# Mutating a minibinder against a VWA domain-containing protein

The target is a VWA domain-containing protein from Micromonospora.

Target sequence: MLTGWSGVQRSARILTVLDISGSMAARVPGGGTRLDVTLGAAREGAGLLLDNSELGIWVFSTKVDGDRDYREILPVRPLRAQRAALAQRLAEVKVKPKGGTGLYDSTLAAYREARRHWTPGRINLVLVMTDGRNEDAEGIDRKQFLAELATMQDPRRPLPIVFVGLGPDVDPDELNAIAKVTGGQVYRTDQPKGMRQIFFTALAKLSCLPPECRR

Starting binder sequence: MEEMEKQFEKVLETKDEKDIEKLAKLFKKEGPNAEAYALLLVVFLMANGNEEVAKKFAEIFRKQ

Modelled complex:
């Protein structure tokens, strides 16, 4: 018997940003591609969320929507109204052949969107899954990107960015710098032992809401 | 949280459904943040090539 409605305000508001650049076509051990793993994670993650939790999905590479490096495929709205659309939209996602990794512009845009709609009483989160480093010479550079993120930090309204780095080609200094500015974390699939400890440390931080927890 | 980490290590070692069920129960006991934790765990497991464990965890967690 389902106990039904919990009455708790601890649902999530998550904007997930999925890398679809050319390298995501690389095969992984056990079959499938890096993109297949990413889409599977999005499907399984969405499936366990409550119906009143809000989940949106963007995809990114370079120039996936005119000159924009990112495109919204599912708006951040309650899953109650979106589960069929989510399944359909994920099934339509394909690698952008020869697309680069417009990480900074896409992450900054996603962060601005999540910040603008930050919701009290929910866990607000930006989740980025990528297999590479920023590869967009025409986009914002790392210094400008980090400076823009820093201007948007608000201790009363925490909004961490969590990265999942697929494979060995991510730039750990890059991802760690972004996570540090926003109070988030980086999980790398090529370092599984150390990442378990980091994972549970990050969960402890997410469970702490001001003023009871100190950074 | 230390109990969850130890159980997580056991799940990765054994991949046994009984161990996965124990882990899911521990995540449910986290109360208001249980859902966010479970999401991140499933994403982490999928990304690390532990697809069968992730799917079993998600199924068990959702049904509790």
């Amino acid at each position: 018997m389902l106990t039904g409605w919990s009455g708790v305000q601890r649902s999530a508001r998550i904007l997930t940003v999925l890398d679809i650049s050319g390298s995501m076509a690389a095969r992984v051990p056990g079959g499938g591609t890096r993109l297949d793993v990413t889409l599977g994670a999005a499907r399984e993650g969405a499936g366990l969320l409550l119906d009143n939790s809000e989940l949106g999905i963007w995809v990114f590479s370079t120039k996936v929507d005119g000159d924009r490096d990112y495109r919204e495929i599912l708006p951040v709205r309650p899953l109650r109204a979106q589960r069929a659309a989510l399944a359909q939209r994920l099934a339509e996602v394909k690698v952008k052949p020869k697309g680069g990794t417009g990480l900074y512009d896409s992450t900054l845009a996603a962060y601005r969107e999540a910040r603008r709609h930050w919701t009290p009483g929910r866990i607000n989160l930006v989740l980025v899954m990528t297999d590479g480093r920023n590869e967009d010479a025409e986009g914002i550079d790392r210094k400008q990107f980090l400076a823009e993120l820093a201007t948007m930090q608000d201790p009363r309204r925490p909004l961490p960015i969590v990265f999942v780095g697929l494979g060995p080609d991510v730039d750990p200094d890059e991802l760690n710098a972004i996570a540090k500015v926003t109070g988030g974390q980086v999980y790398r699939t090529d370092q599984p032992k150390g990442m378990r400890q980091i994972f549970f440390t990050a969960l402890a931080k997410l469970s702490c809401l001001p003023p009871e927890c100190r950074r | 949280m230390e109990e969850m980490e130890k159980q997580f290590e056991k799940v990765l070692e054994t991949k046994d459904e009984k161990d996965i069920e124990k882990l899911a129960k521990l995540f449910k006991k986290e109360g208001p943040n249980a859902e966010a934790y479970a999401l991140l765990l499933v994403v982490f497991l999928m990304a690390n090539g532990n697809e069968e464990v992730a799917k079993k965890f998600a199924e068990i967690f959702r049904k509790q």

All structures and binding effects described here come from computational prediction, and none is measured in a laboratory.

## Tyrosine in place of Ala36, arginine in place of Val42

Can binder Ala36, against target Ile123, and Val42, against target Glu44 and Leu48, take larger side chains? Computed binding goes down sharply. No reliable pose emerges, perhaps because one or both crowd the interface.

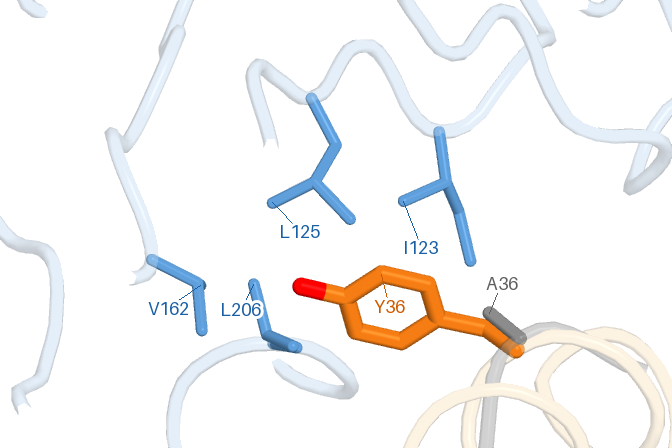
Tyrosine (orange) in place of Ala36 (gray), overlaid on the parent pose near target Ile123 (blue). Here and below, any dashes link polar atoms that lie close in one sampled model; the text follows the consensus of the predictions, so the two can differ.

## Leucine in place of Glu35

Binder Glu35 touches target Leu49 and hydrogen-bonds to Ser53 and the Leu50 backbone, so how does leucine compare? It is predicted to be strongly deleterious. Leucine still meets Leu49 but cannot make either hydrogen bond, which probably explains the loss.

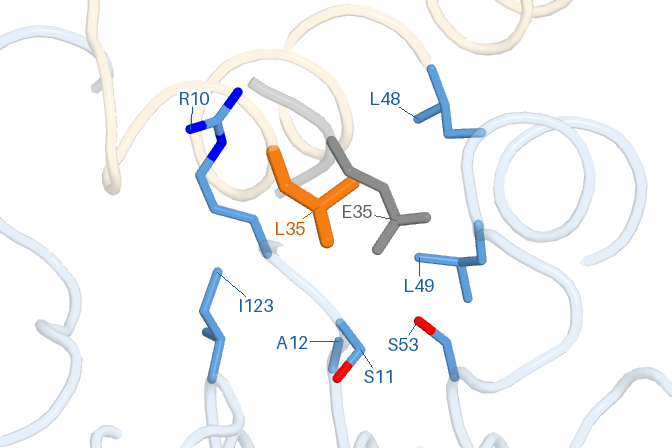
Leucine in place of Glu35, near target Leu49 and Ser53.

## Methionine in place of Asn48

What does methionine do where binder Asn48 only grazes target Thr189? Computed binding goes up, and this mutant becomes the parent sequence for further mutations. Methionine rests against target Thr189 and Pro192, suggesting that a longer, nonpolar side chain suits this patch.

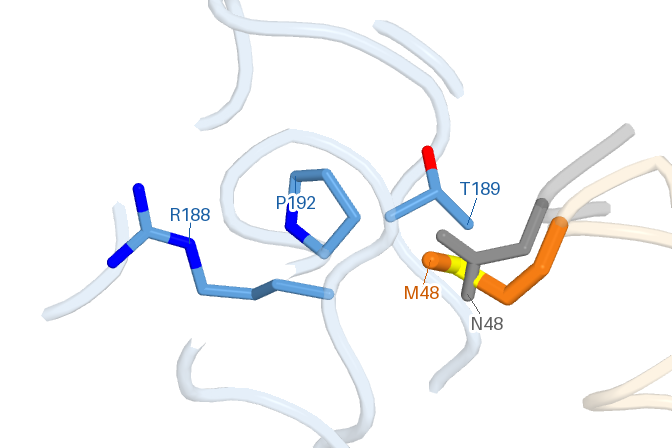
Methionine in place of Asn48, near target Thr189 and Pro192.

## Histidine in place of Pro32, methionine in place of Phe44

What follows from changing binder Pro32, backbone-bonded to target Arg10, and Phe44, against target Tyr187, Met195 and Phe199? The pair is predicted to be highly deleterious. Histidine keeps the backbone hydrogen bond, while methionine loses Tyr187. The missing aromatic ring may matter, though neither mutation is tried alone.

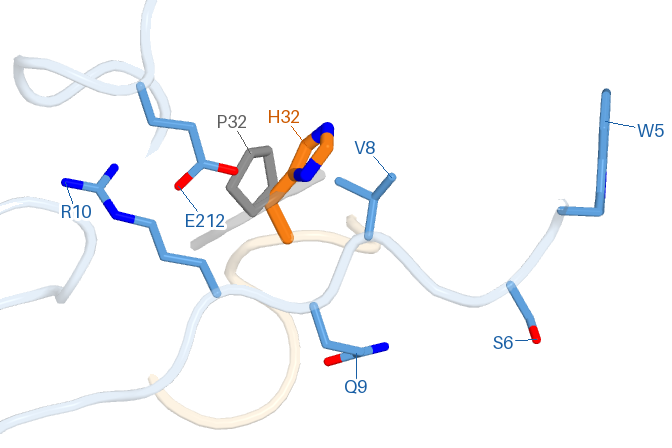
Histidine in place of Pro32, near target Gln9 and Arg10.

## Arginine in place of Glu5, tyrosine in place of Phe44

What if that same ring gains a hydroxyl while binder Glu5, against target Phe200, reverses charge? The prediction is beneficial, and both mutations join the parent sequence. Each position keeps its partners, and binder Tyr37 gains a hydrogen bond to target Ser207. These contacts leave the cause unclear.

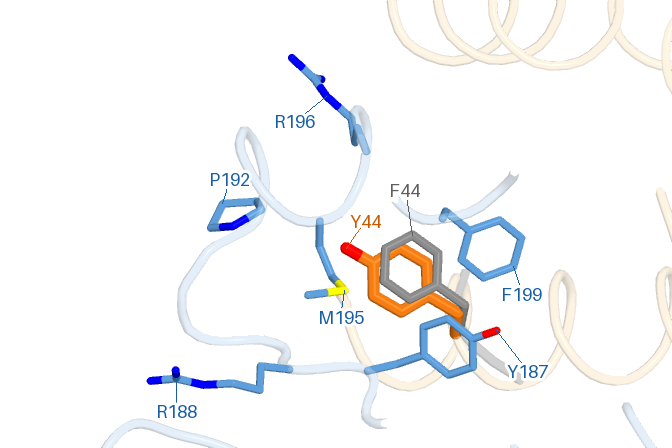
Tyrosine in place of Phe44, near target Tyr187, Met195 and Phe199.

## Alanine in place of Glu35, phenylalanine in place of Met46

How does the binder fare with hydrogen-bonding Glu35 shortened and Met46, against target Gly40, Ala41 and Glu44, made aromatic? Computed binding drops steeply. Phenylalanine retains those neighbors, but alanine touches only target Leu49, again pointing to the lost hydrogen bonds.

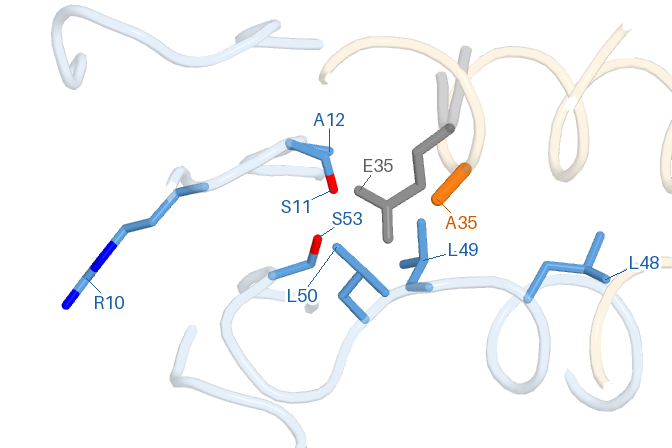
Alanine in place of Glu35, near target Leu49, Leu50 and Ser53.

## Threonine in place of Glu35, methionine in place of Phe57

Can threonine take over binder Glu35's bonds to target Leu50 and Ser53, while methionine succeeds Phe57 against target Leu48? The mutations are predicted to be severely deleterious. The modelled placement is uncertain, so threonine's shorter reach is only a possible cause.

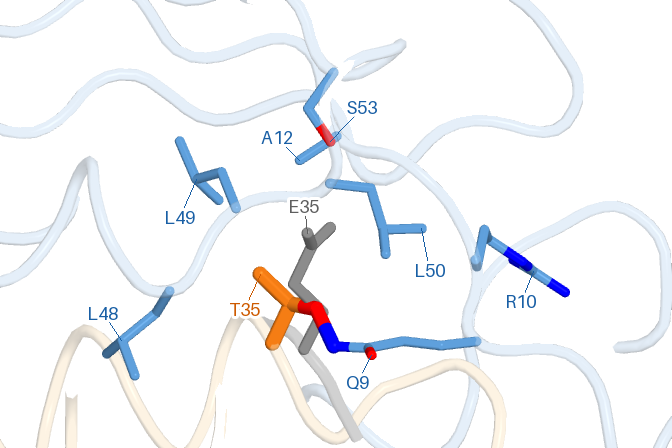
Threonine in place of Glu35, near target Leu50 and Ser53.

## Phenylalanine in place of Leu39, tyrosine in place of Phe61

What comes of enlarging binder Leu39, among target Ile14, Gly45 and Leu49, and Phe61, beside target Leu48? Computed binding goes up, and the parent sequence takes both mutations. Phenylalanine also reaches target Leu127, and tyrosine adds a hydrogen bond to target Gln9. A better-filled hydrophobic pocket, the new bond or both could be responsible.

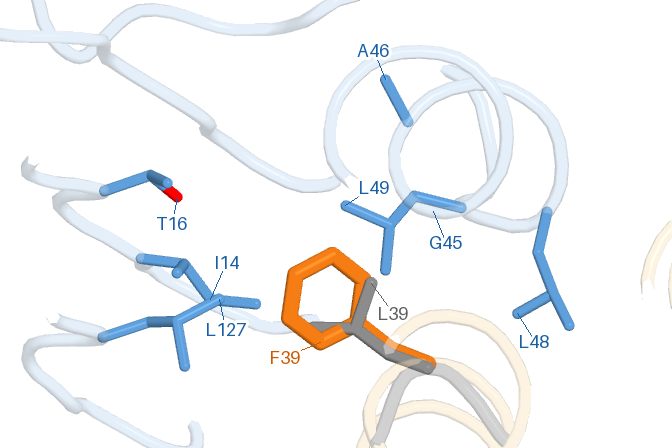
Phenylalanine in place of Leu39, near target Ile14, Leu49 and Leu127.

## Glutamate in place of Leu40, histidine in place of Ala47

Do polar residues suit the sites of binder Leu40, against target Leu203, and Ala47, skimming target Val37, Met129, Val164, Leu166 and Thr189? Computed binding goes far down. No dependable pose remains; a buried charge or a crowded ring may be to blame.

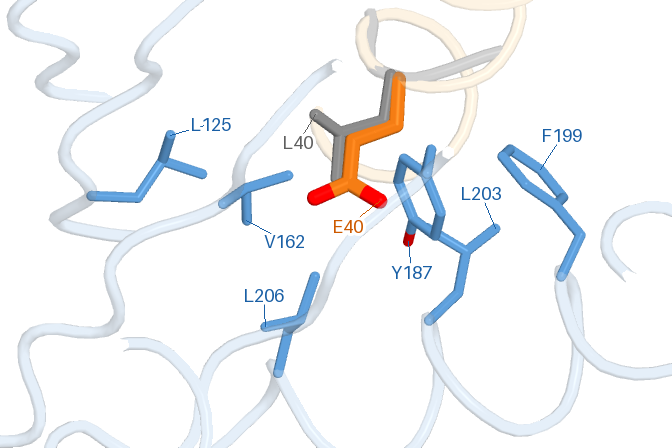
Glutamate in place of Leu40, overlaid on the parent pose near target Phe199 and Leu203.

## Glutamine in place of Glu9, tyrosine in place of Phe39

What happens when binder Glu9, salt-bridged to target Arg196, loses its charge and Phe39 gains a hydroxyl in its hydrophobic pocket? The prediction is deleterious. Glutamine hydrogen-bonds to Arg196 and tyrosine to target Thr16, which may not repay losing the salt bridge or burying a polar group.

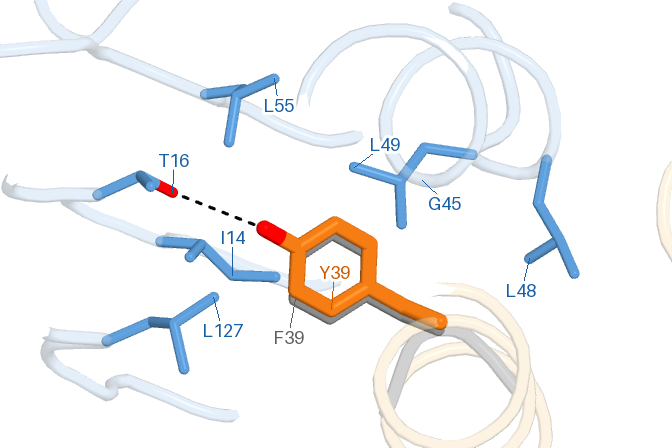
Tyrosine in place of Phe39, near target Ile14, Thr16 and Leu127.

## Asparagine in place of Met1, glutamate in place of Tyr37

How much depends on binder Met1, against target Phe200 and Ala204, and Tyr37, against target Leu203 and Ala204? Replacing both is predicted to be roughly neutral, and the parent sequence stays. Asparagine has no stable partner, while glutamate touches target Leu203 and Leu206 and hydrogen-bonds to the Ser207 backbone. Both sites may be tolerant, or the effects may cancel.

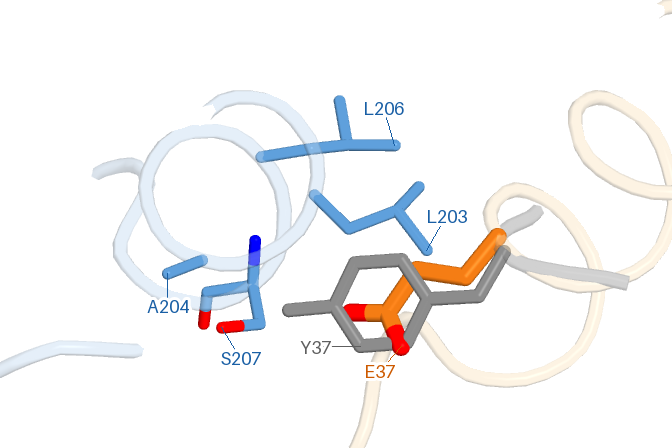
Glutamate in place of Tyr37, near target Leu203, Leu206 and Ser207.

## Tyrosine in place of Ala34, isoleucine in place of Ala38

Is there spare room where binder Ala34 meets target Gln9 and binder Ala38 meets target Leu48? Computed binding falls sharply. Isoleucine keeps Leu48, and tyrosine hydrogen-bonds to the target backbone at Leu206 and Ser207. Binder Pro32 loses its backbone bond to target Arg10, however, suggesting that added bulk displaces the neighboring loop.

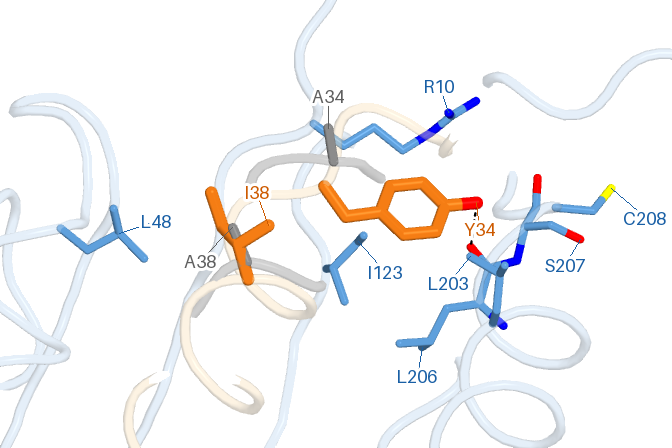
Tyrosine in place of Ala34 and isoleucine in place of Ala38, near target Arg10, Leu48 and Ser207.

## Histidine in place of Gly31, glutamate in place of Tyr61

What about binder Gly31, which brushes target Gln9, and Tyr61, which hydrogen-bonds to it? These mutations are predicted to be deleterious. Histidine reaches target Leu203 and Ser207 and glutamate keeps target Leu48, but the bonds to target Gln9 and Arg10 disappear, plausibly outweighing the gains.

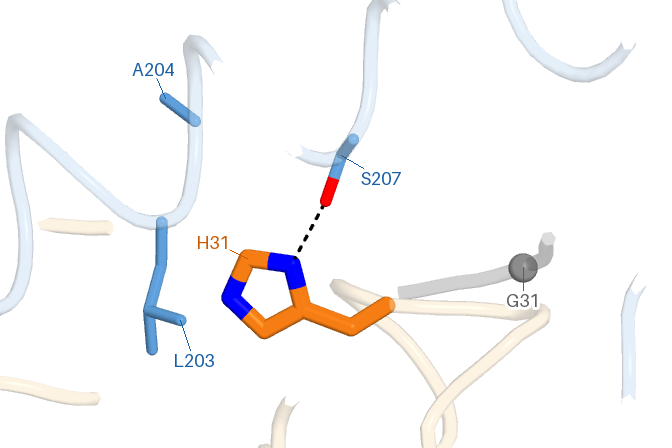
Histidine in place of Gly31, near target Leu203 and Ser207, with the parent overlaid on the new pose.

## Glycine in place of Tyr44, tyrosine in place of Met46

Can the binder trade Tyr44's ring, against target Tyr187, Met195 and Phe199, for one at Met46, along target Gly40, Ala41 and Glu44? The prediction is strongly deleterious. The new tyrosine keeps methionine's partners, while glycine hardly reaches the target. Lost packing and a less stable helix are plausible causes.

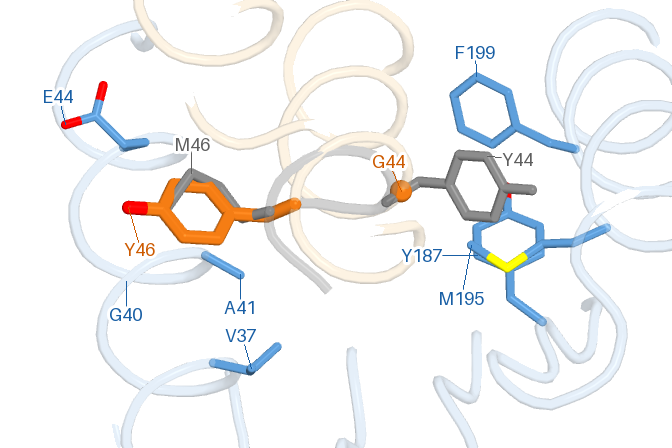
Glycine in place of Tyr44 and tyrosine in place of Met46, near target Glu44, Tyr187 and Phe199.

## Aspartate in place of both Leu12 and Ala47

How does negative charge fare at binder Leu12, against target Arg196, and Ala47, lightly touching a mostly nonpolar pocket? Computed binding goes down greatly. No trustworthy pose results, perhaps because burying aspartate at position 47 would strip its water without offering a countercharge.

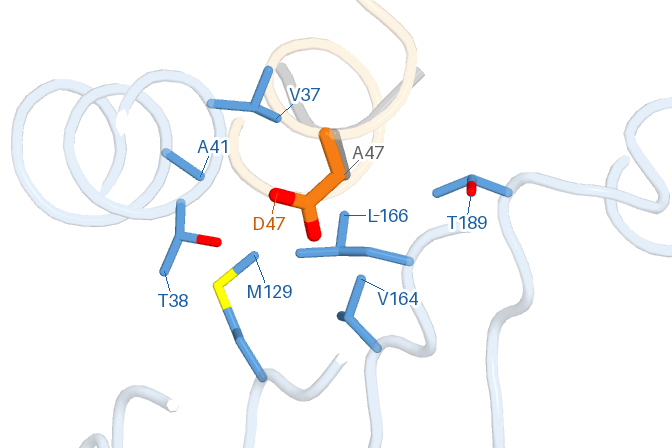
Aspartate in place of Ala47, overlaid on the parent pose near target Val37, Met129 and Leu166.

## Tyrosine in place of Glu35, phenylalanine in place of Tyr37

What if binder Glu35, bonded to target Leu50 and Ser53, turns aromatic while Tyr37, against target Leu203 and Ala204, sheds its hydroxyl? The pair is predicted to be deleterious. Tyrosine touches target Gln9 and Leu50, and phenylalanine keeps only Leu203. New hydrogen bonds elsewhere apparently cannot make up for glutamate's.

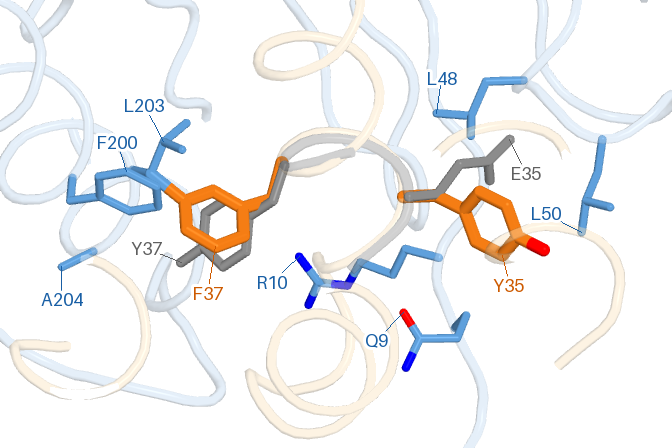
Tyrosine in place of Glu35 and phenylalanine in place of Tyr37, near target Gln9, Leu50 and Leu203.

## Proline in place of Ala47

Does proline suit the pocket that binder Ala47 only skims? Computed binding goes down. Proline settles against target Val37, Leu166 and Thr189, but binder Val42 loses target Gly45 and Leu48. Lacking a backbone amide hydrogen, proline may distort the helix.

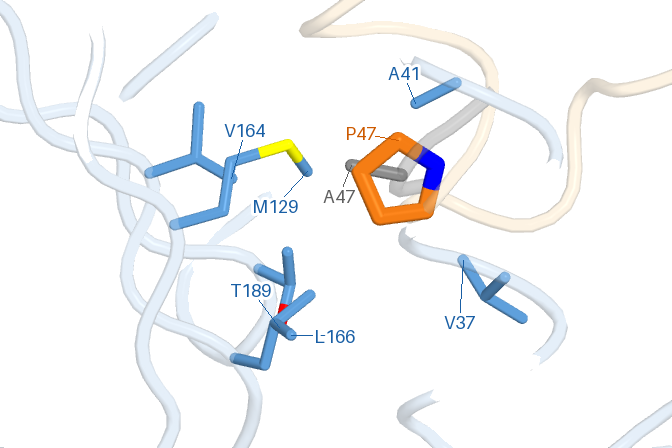
Proline in place of Ala47, near target Val37, Leu166 and Thr189.

## Glycine in place of Glu9, methionine in place of Phe39

What does flexibility bring to binder Glu9, paired with target Arg196, and Phe39, reaching target Leu127? The predicted effect is deleterious. Glycine forfeits the salt bridge, and methionine stays in the pocket but loses Leu127. Either loss could contribute.

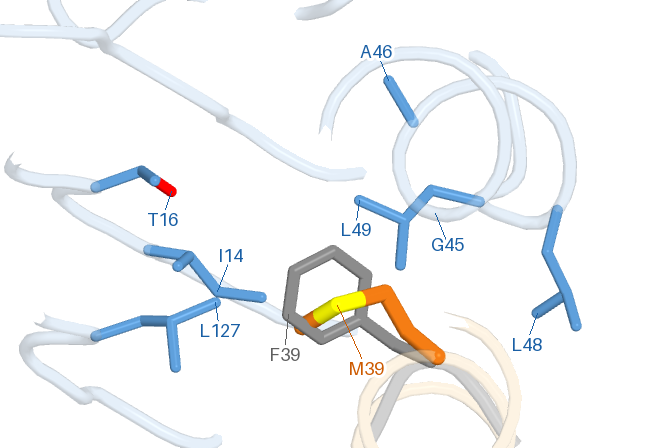
Methionine in place of Phe39, near target Ile14, Leu49 and Leu127.

## The resulting design

The best design carries arginine in place of Glu5, phenylalanine in place of Leu39, tyrosine in place of both Phe44 and Phe61, and methionine in place of Asn48. Its computed binding is far above the start's, and its interface is confidently predicted.

Final sequence: MEEMRKQFEKVLETKDEKDIEKLAKLFKKEGPNAEAYAFLLVVYLMAMGNEEVAKKFAEIYRKQ

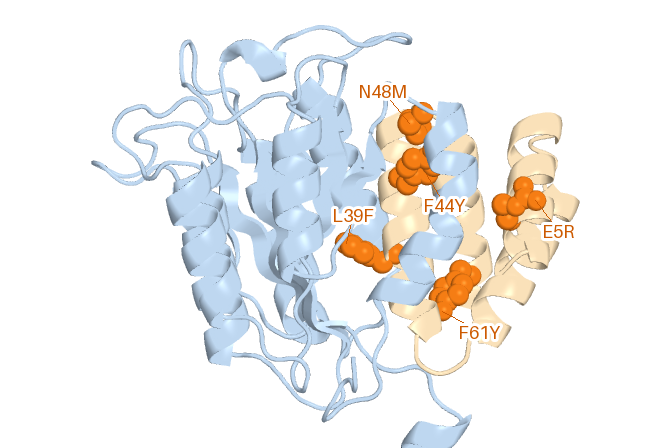
The final complex, with the target pale blue, the binder pale orange and mutated side chains as orange spheres.

The predictions favor a largely hydrophobic binder helix anchored by Glu35, which hydrogen-bonds to target Leu50 and Ser53. Along it they prefer methionine at 48 and, judging from paired mutations, phenylalanine at 39 and an aromatic ring at 44. Outside that helix, they appear to favor binder Glu9 paired with target Arg196, binder Tyr61 bonded to target Gln9, and the binder loop's backbone bond to target Arg10.

They disfavor replacing binder Glu35 or putting proline at 47. Paired mutations also suggest avoiding charge at 40 and 47, and extra bulk at the close-fitting binder positions 34, 36, 38 and 42.